The target was a late competence development ComFB family protein from Alicyclobacillus.

Target sequence: MALLNVTETLARMLFDETLASAGKLVCDCPRCRDDILAYALNRLPAHYVTSDLGEAYVKAQFLNSQMQLDLLRELTIAADVVGKHPRHNAADNLPVDDLVLPEPRWQNEAGEV

Starting antibody Fv, with VH and VL each numbered sequentially: VH: QVQLVQSGAEVKKPGSSVKVSCKASGGNANLLAVSWVRQAPGQGLEWMGWILRSINLTNYAQKFQGRVIITADESSNTAYMELNSLKSEDTAVYYCAKRDDSDDYSIVYYFLGIFDIWGQGTMVTVSS VL: DIVLTQTPLSLPVSLGDQASISCRSSQSVEEDDPLNALHWYLQKPGQSPKLLIYKISNRASGVPDRFSGSGSGTDFTLKISRVEAEDLGVYFCSQSNEGFTLTFGAGTKLELK

All structures and binding effects here were predicted rather than measured, and may be mistaken.

Trial 1 changed VH Asp104 to Ser in CDR-H3, where the aspartate only grazed target Lys24. The mutation was predicted to be harmless, with no real gain, so the starting design remained the current lead. The serine brushed target Gly23 and Lys24, and a backbone hydrogen bond appeared from VL Asp32 to target Lys84. The negative charge had apparently contributed little, despite the nearby lysine.

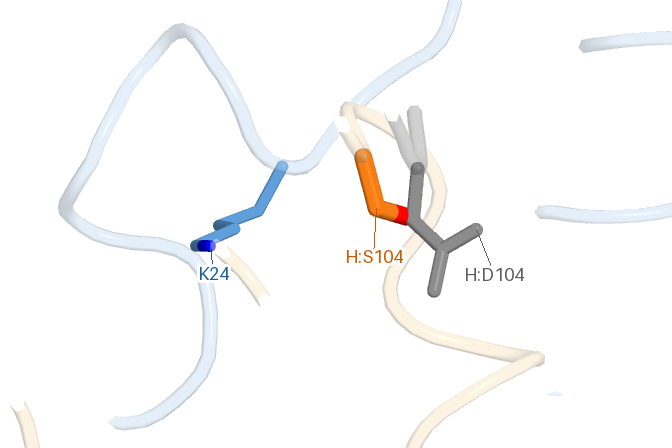
VH Asp104 to Ser beside target Lys24, with the old side chain in gray, the new one in orange and the target in blue. Here and below, any dashes link polar atoms that lie close in one sampled model; the text goes by what most predictions agree on, which may be fewer bonds.

Trial 2 changed VH Ser106 to Pro in the same loop. The serine's backbone had been hydrogen-bonded to that of target Lys24. The prediction was neutral, and the mutation was not kept. Proline, which has no backbone NH, lost that bond, and VH Tyr105 lost its backbone bond to target Leu25. New contacts with target Lys24, a backbone hydrogen bond from VH Asp103 and packing by VH Ile107, may have compensated.

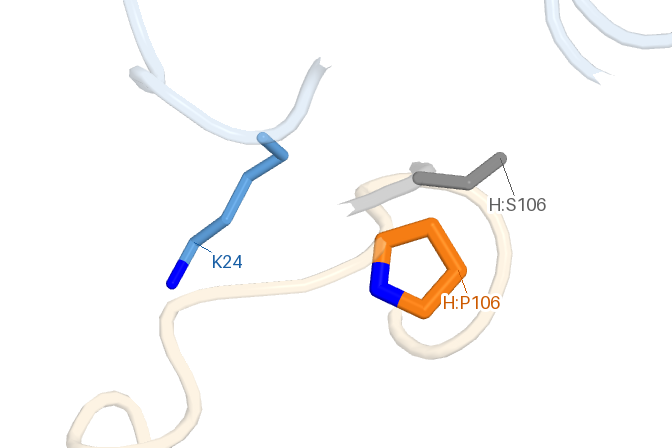
VH Ser106 to Pro, shown with target Lys24.

Trial 3 changed VH Ser106 to Gln, again replacing the backbone partner of target Lys24. This too was predicted to be harmless, and the current lead stood. Glutamine rested against target Val26, VH Ile107 traded target Thr18 for Lys24, and the bond from VH Tyr105 to target Leu25 disappeared. This stretch of CDR-H3 seemed to have several comparable ways of meeting the target's loop.

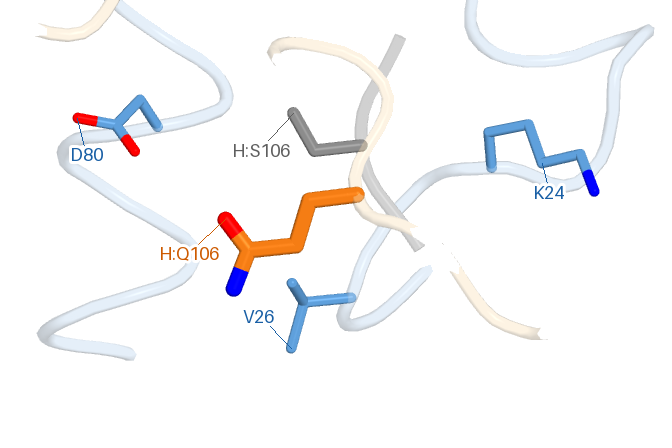
VH Ser106 to Gln, with target Lys24, Val26 and Asp80.

Trial 4 changed VL Leu35 to Tyr in CDR-L1. The leucine had nestled against Arg73, Thr76 and Ile77 on a target helix. The mutation was predicted to be very harmful and was discarded. The variant could not be placed reliably on the target, leaving no contacts to interpret. A larger, rigid ring may simply not have fitted where leucine did.

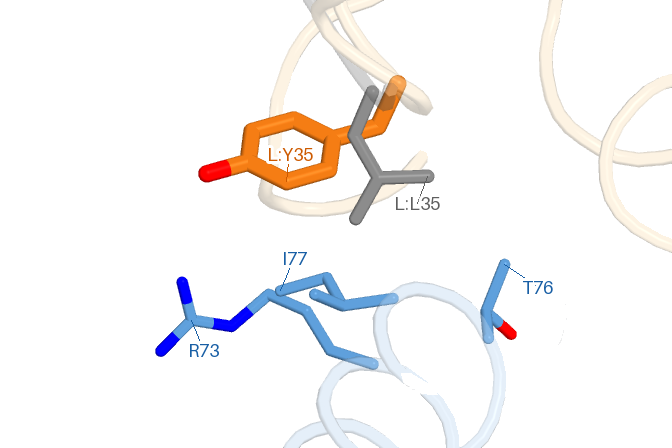
VL Leu35 to Tyr, with target Arg73, Thr76 and Ile77.

Trial 5 changed VH Leu57 to Phe in CDR-H2, where leucine lay against the target's helical residues Ser65, Gln68 and Leu69. Predicted to be harmful, the mutation was dropped. Phenylalanine still reached target Gln68 and Leu69 but not Ser65, while VH Trp50 parted from target Leu69 and VH Ile107 from target Thr18. A new backbone hydrogen bond from VL Asp32 to target Lys84 evidently did not make up the difference. The bulky ring probably disturbed the surrounding packing.

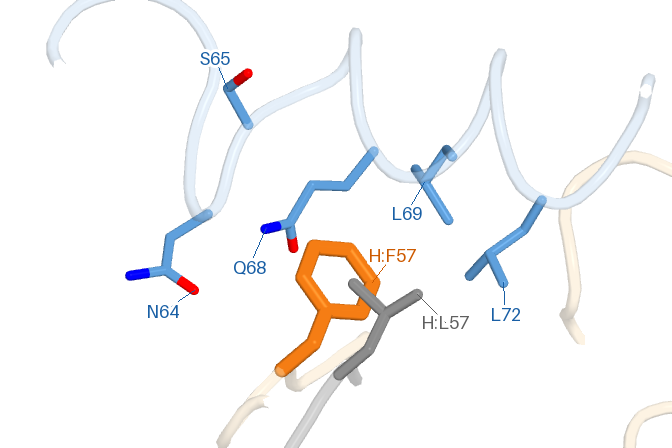
VH Leu57 to Phe, with target Asn64, Ser65, Gln68, Leu69 and Leu72.

Trial 6 changed VL Leu35 to Lys, returning to the leucine that met target Arg73, Thr76 and Ile77. The predicted effect was severely harmful, so leucine stayed. Of those partners, lysine kept only Ile77. VH Tyr105 also lost its bond to target Leu25, and VH Ile107 shifted from target Thr18 to Lys24. A positive charge near target Arg73 was probably unfavorable, and together with the tyrosine result this suggested a site suited to a medium-sized nonpolar side chain.

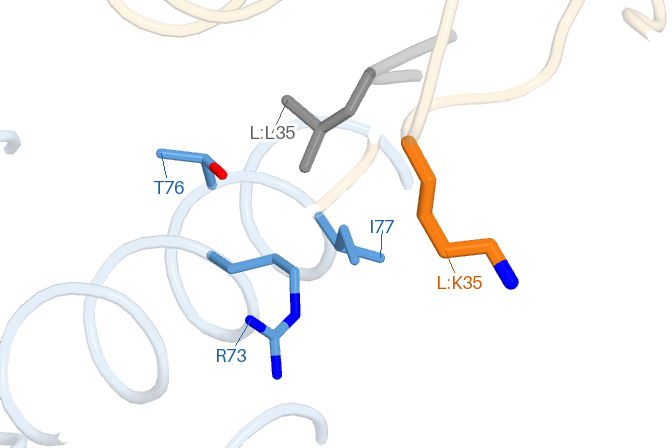
VL Leu35 to Lys, with target Arg73, Thr76 and Ile77.

Trial 7 changed VH Leu52 to Arg in CDR-H2, where leucine made only glancing contact with target Thr18. This was predicted to be harmful, and the current lead was unchanged. Arginine found no lasting partner on the target, although VH Tyr110 gained contact with target Lys24. Losing so light a touch hardly explained the result; the leucine may also have supported neighboring binder residues in a way that a long, charged side chain could not.

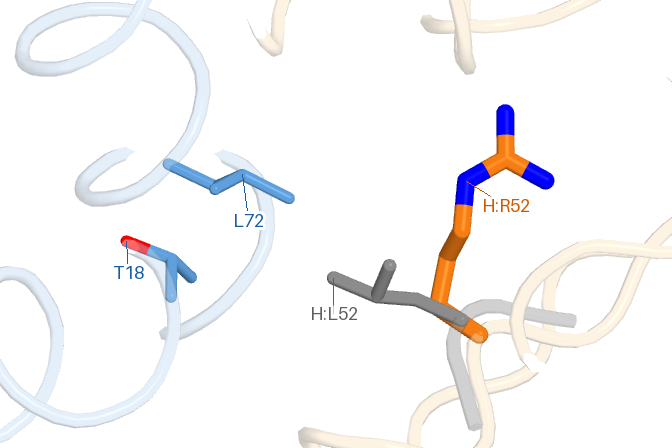
VH Leu52 to Arg, with target Thr18 and Leu72.

Trial 8 changed VH Leu57 to Gln, at the position facing target Ser65, Gln68 and Leu69. It was predicted to be harmless but no better, and was not adopted. Glutamine hydrogen-bonded to target Asn64, Gln68 and the backbone of Ser65, while lying against Asn64, Gln68 and Leu69. VH Thr58 also bonded to target Asn64, and VH Ile55 exchanged target Glu17 for Gln68. Polar groups give up bonds to water on entering an interface, so the new network may only have repaid that cost. Flexible glutamine seemed easier to accommodate here than phenylalanine.

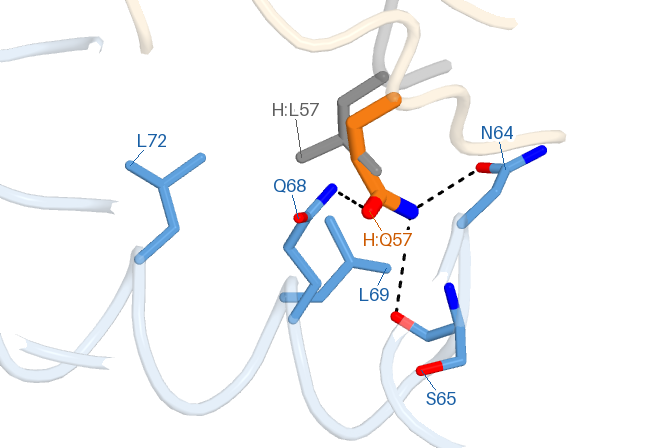
VH Leu57 to Gln, with target Asn64, Ser65, Gln68, Leu69 and Leu72.

Trial 9 changed VH Ala33 to Leu in CDR-H1, where alanine had no consistent contact with the target. The mutation was predicted to be helpful, and this variant became the current lead. Leucine did not engage the target either, but CDR-H3 contacts changed: VH Ile107 gained packing and a backbone-to-backbone hydrogen bond with target Lys24, and VH Val108 reached target Asp80. Meanwhile VH Ile107 left target Thr18, and VL Leu35 left target Arg73. The benefit was probably indirect, perhaps because the larger side chain filled space within the binder and repositioned CDR-H3.

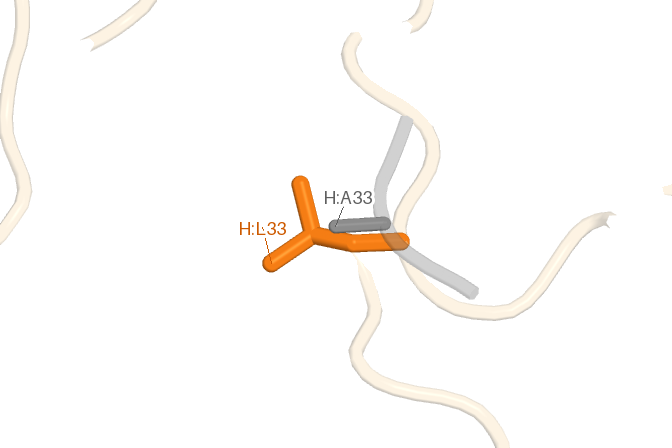
VH Ala33 to Leu, with no target residue near enough to be drawn.

Trial 10 changed VH Asp104 to Lys in the new lead, where the aspartate skimmed target Gly23 and Lys24. The charge reversal was predicted to make little difference and was not retained. The new lysine only brushed target Lys24, and VL Leu35 regained target Arg73. With acidic, neutral and basic residues all tolerated, this position probably lay mostly in solvent.

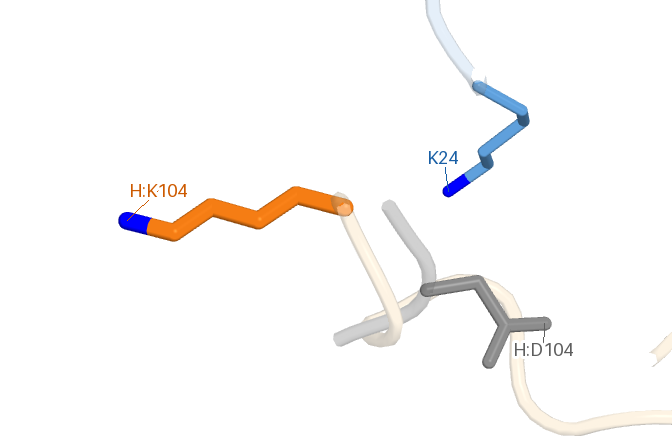
VH Asp104 to Lys, shown with target Lys24.

Trial 11 changed VH Thr58 to Asn in CDR-H2, where threonine lightly touched target Ser65 and Leu69. The swap came out as harmless in the prediction, and the current lead stood. Asparagine made the same faint contacts and nothing changed elsewhere, consistent with an exchange of small polar residues at the rim of the interface.

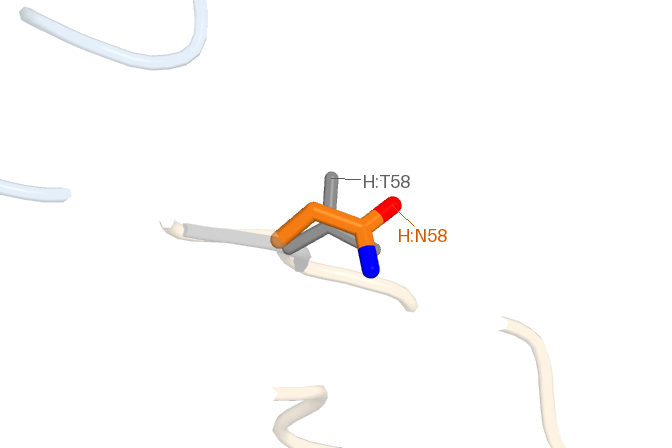
VH Thr58 to Asn, with no target residue close enough to show.

Trial 12 changed VH Leu32 to Tyr in CDR-H1, where leucine only just reached target Ala22. Predicted to be helpful, the mutation joined VH Leu33 in the current lead. Tyrosine settled against target Thr18 and Ala22 and hydrogen-bonded to the Thr18 backbone. VH Phe111 gained target Leu19, while VH Ile55 lost target Leu14 and VH Tyr105 lost a backbone bond to target Val26. The longer side chain likely bridged a gap, offering the helix both a flat ring and a hydroxyl group.

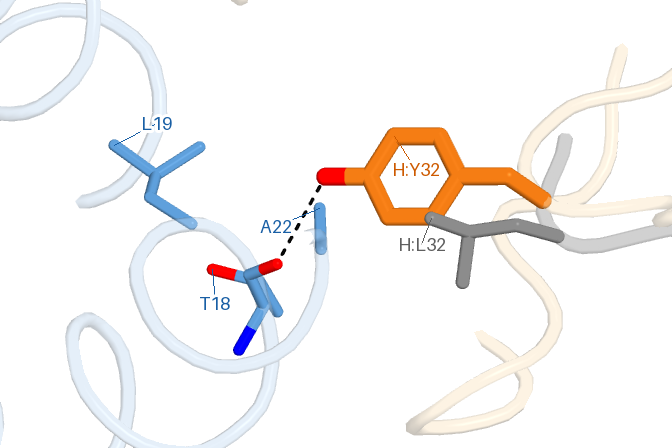
VH Leu32 to Tyr, with target Thr18, Leu19 and Ala22.

Trial 13 changed VH Leu52 to Ser. In the current lead, this leucine sat against target Thr18. The mutation was predicted to be very harmful and was rejected. Serine made no stable target contact and VH Phe111 lost target Leu19, although VH Asp101 gained packing against target Lys24 and VH Ile107 against target Thr76. Serine probably left a hollow, and neither it nor arginine seemed able to replace leucine's nonpolar bulk.

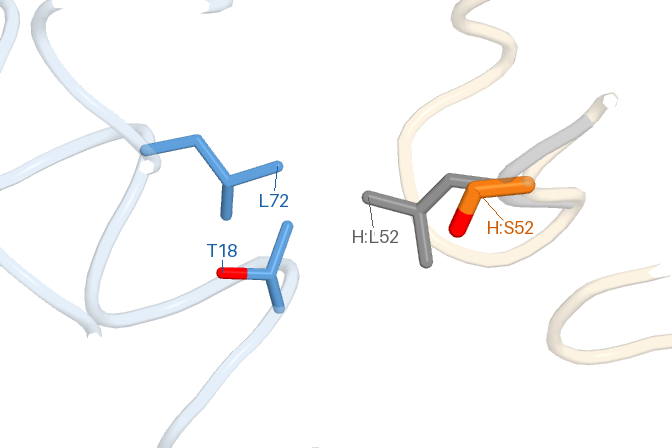
VH Leu52 to Ser, with target Thr18 and Leu72.

Trial 14 changed VL Gly99 to Asn in CDR-L3, where glycine had no regular partner on the target. The predicted effect was neutral, and glycine was kept. Asparagine merely grazed target Arg73, suggesting that there was room for a side chain but little for this one to do.

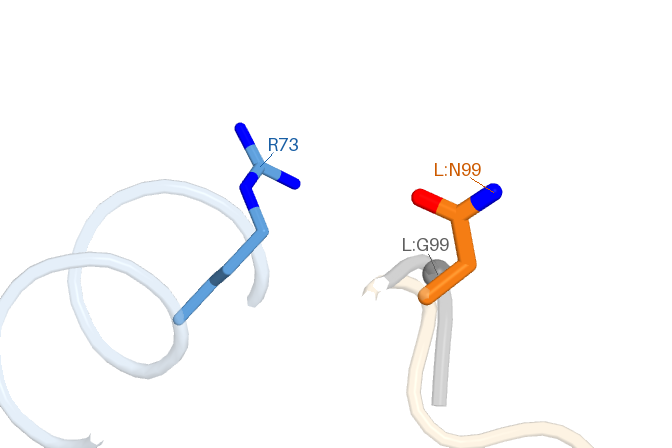
VL Gly99 to Asn, shown with target Arg73.

Trial 15 changed VH Ile107 to Gln in CDR-H3, where isoleucine pressed against target Leu19 and Lys24. This was predicted to be harmful and was not carried forward. Glutamine lay against target Val26 instead. VH Val108 lost target Thr76, VH Phe111 lost target Leu19 and VL Pro34 lost target Ile77, though VL Leu35 regained target Thr76. VH Arg99 also came close to target Lys24, bringing positive charges together. Removing a nonpolar anchor probably let the binder slip into a poorer arrangement.

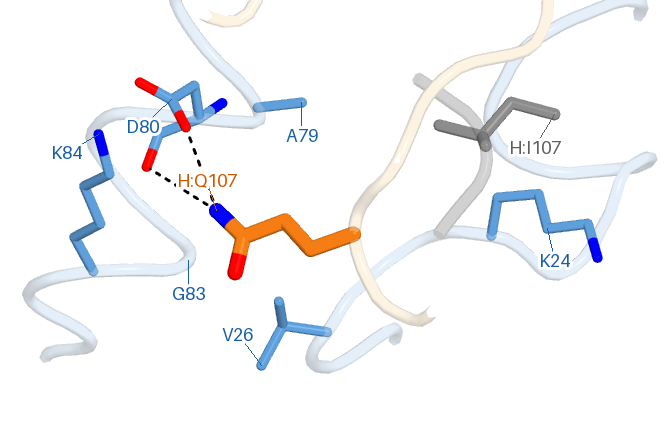
VH Ile107 to Gln, with the old binder overlaid on the new pose, beside target Lys24, Val26, Ala79, Asp80, Gly83 and Lys84.

The best design was that of trial 12, combining VH Ala33 to Leu with VH Leu32 to Tyr. It was predicted to be far better than the start, and its interface was modelled with confidence.

Final sequence: VH: QVQLVQSGAEVKKPGSSVKVSCKASGGNANLYLVSWVRQAPGQGLEWMGWILRSINLTNYAQKFQGRVIITADESSNTAYMELNSLKSEDTAVYYCAKRDDSDDYSIVYYFLGIFDIWGQGTMVTVSS VL: DIVLTQTPLSLPVSLGDQASISCRSSQSVEEDDPLNALHWYLQKPGQSPKLLIYKISNRASGVPDRFSGSGSGTDFTLKISRVEAEDLGVYFCSQSNEGFTLTFGAGTKLELK

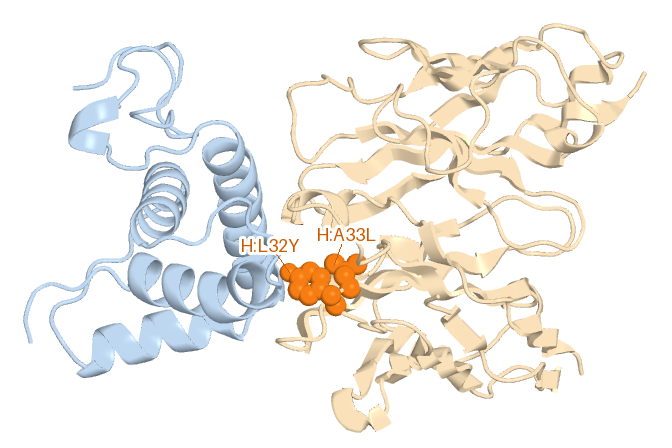
The final complex, with the target in pale blue, the binder in pale orange and the side chains that differ from the start as orange spheres.

Overall, the predictions favored well-fitted nonpolar side chains against the target's helices: VL Leu35 at target Arg73 and Ile77, VH Leu52 at target Thr18, and VH Ile107 at target Leu19 and the adjacent loop residue Lys24. They also favored a hydrogen-bonding aromatic, VH Tyr32, at target Thr18 and Ala22, and VH Leu33 as a likely indirect support. VH Trp50, VH Val108, VH Phe111, VL Pro34 and VL Phe100 covered the target's helical face from Leu69 to Asp80, although none was tested by mutation. The CDR-H3 backbone supplied hydrogen bonds to target Lys24.

Leucine or glutamine served at VH position 57, while the mutations at VH positions 58, 104 and 106 and VL position 99 mattered little. The predictions disfavored aromatic bulk at VL position 35 and VH position 57, and polar or charged replacements for VL Leu35, VH Leu52 and VH Ile107. Extra hydrogen bonds did not by themselves ensure better predicted binding.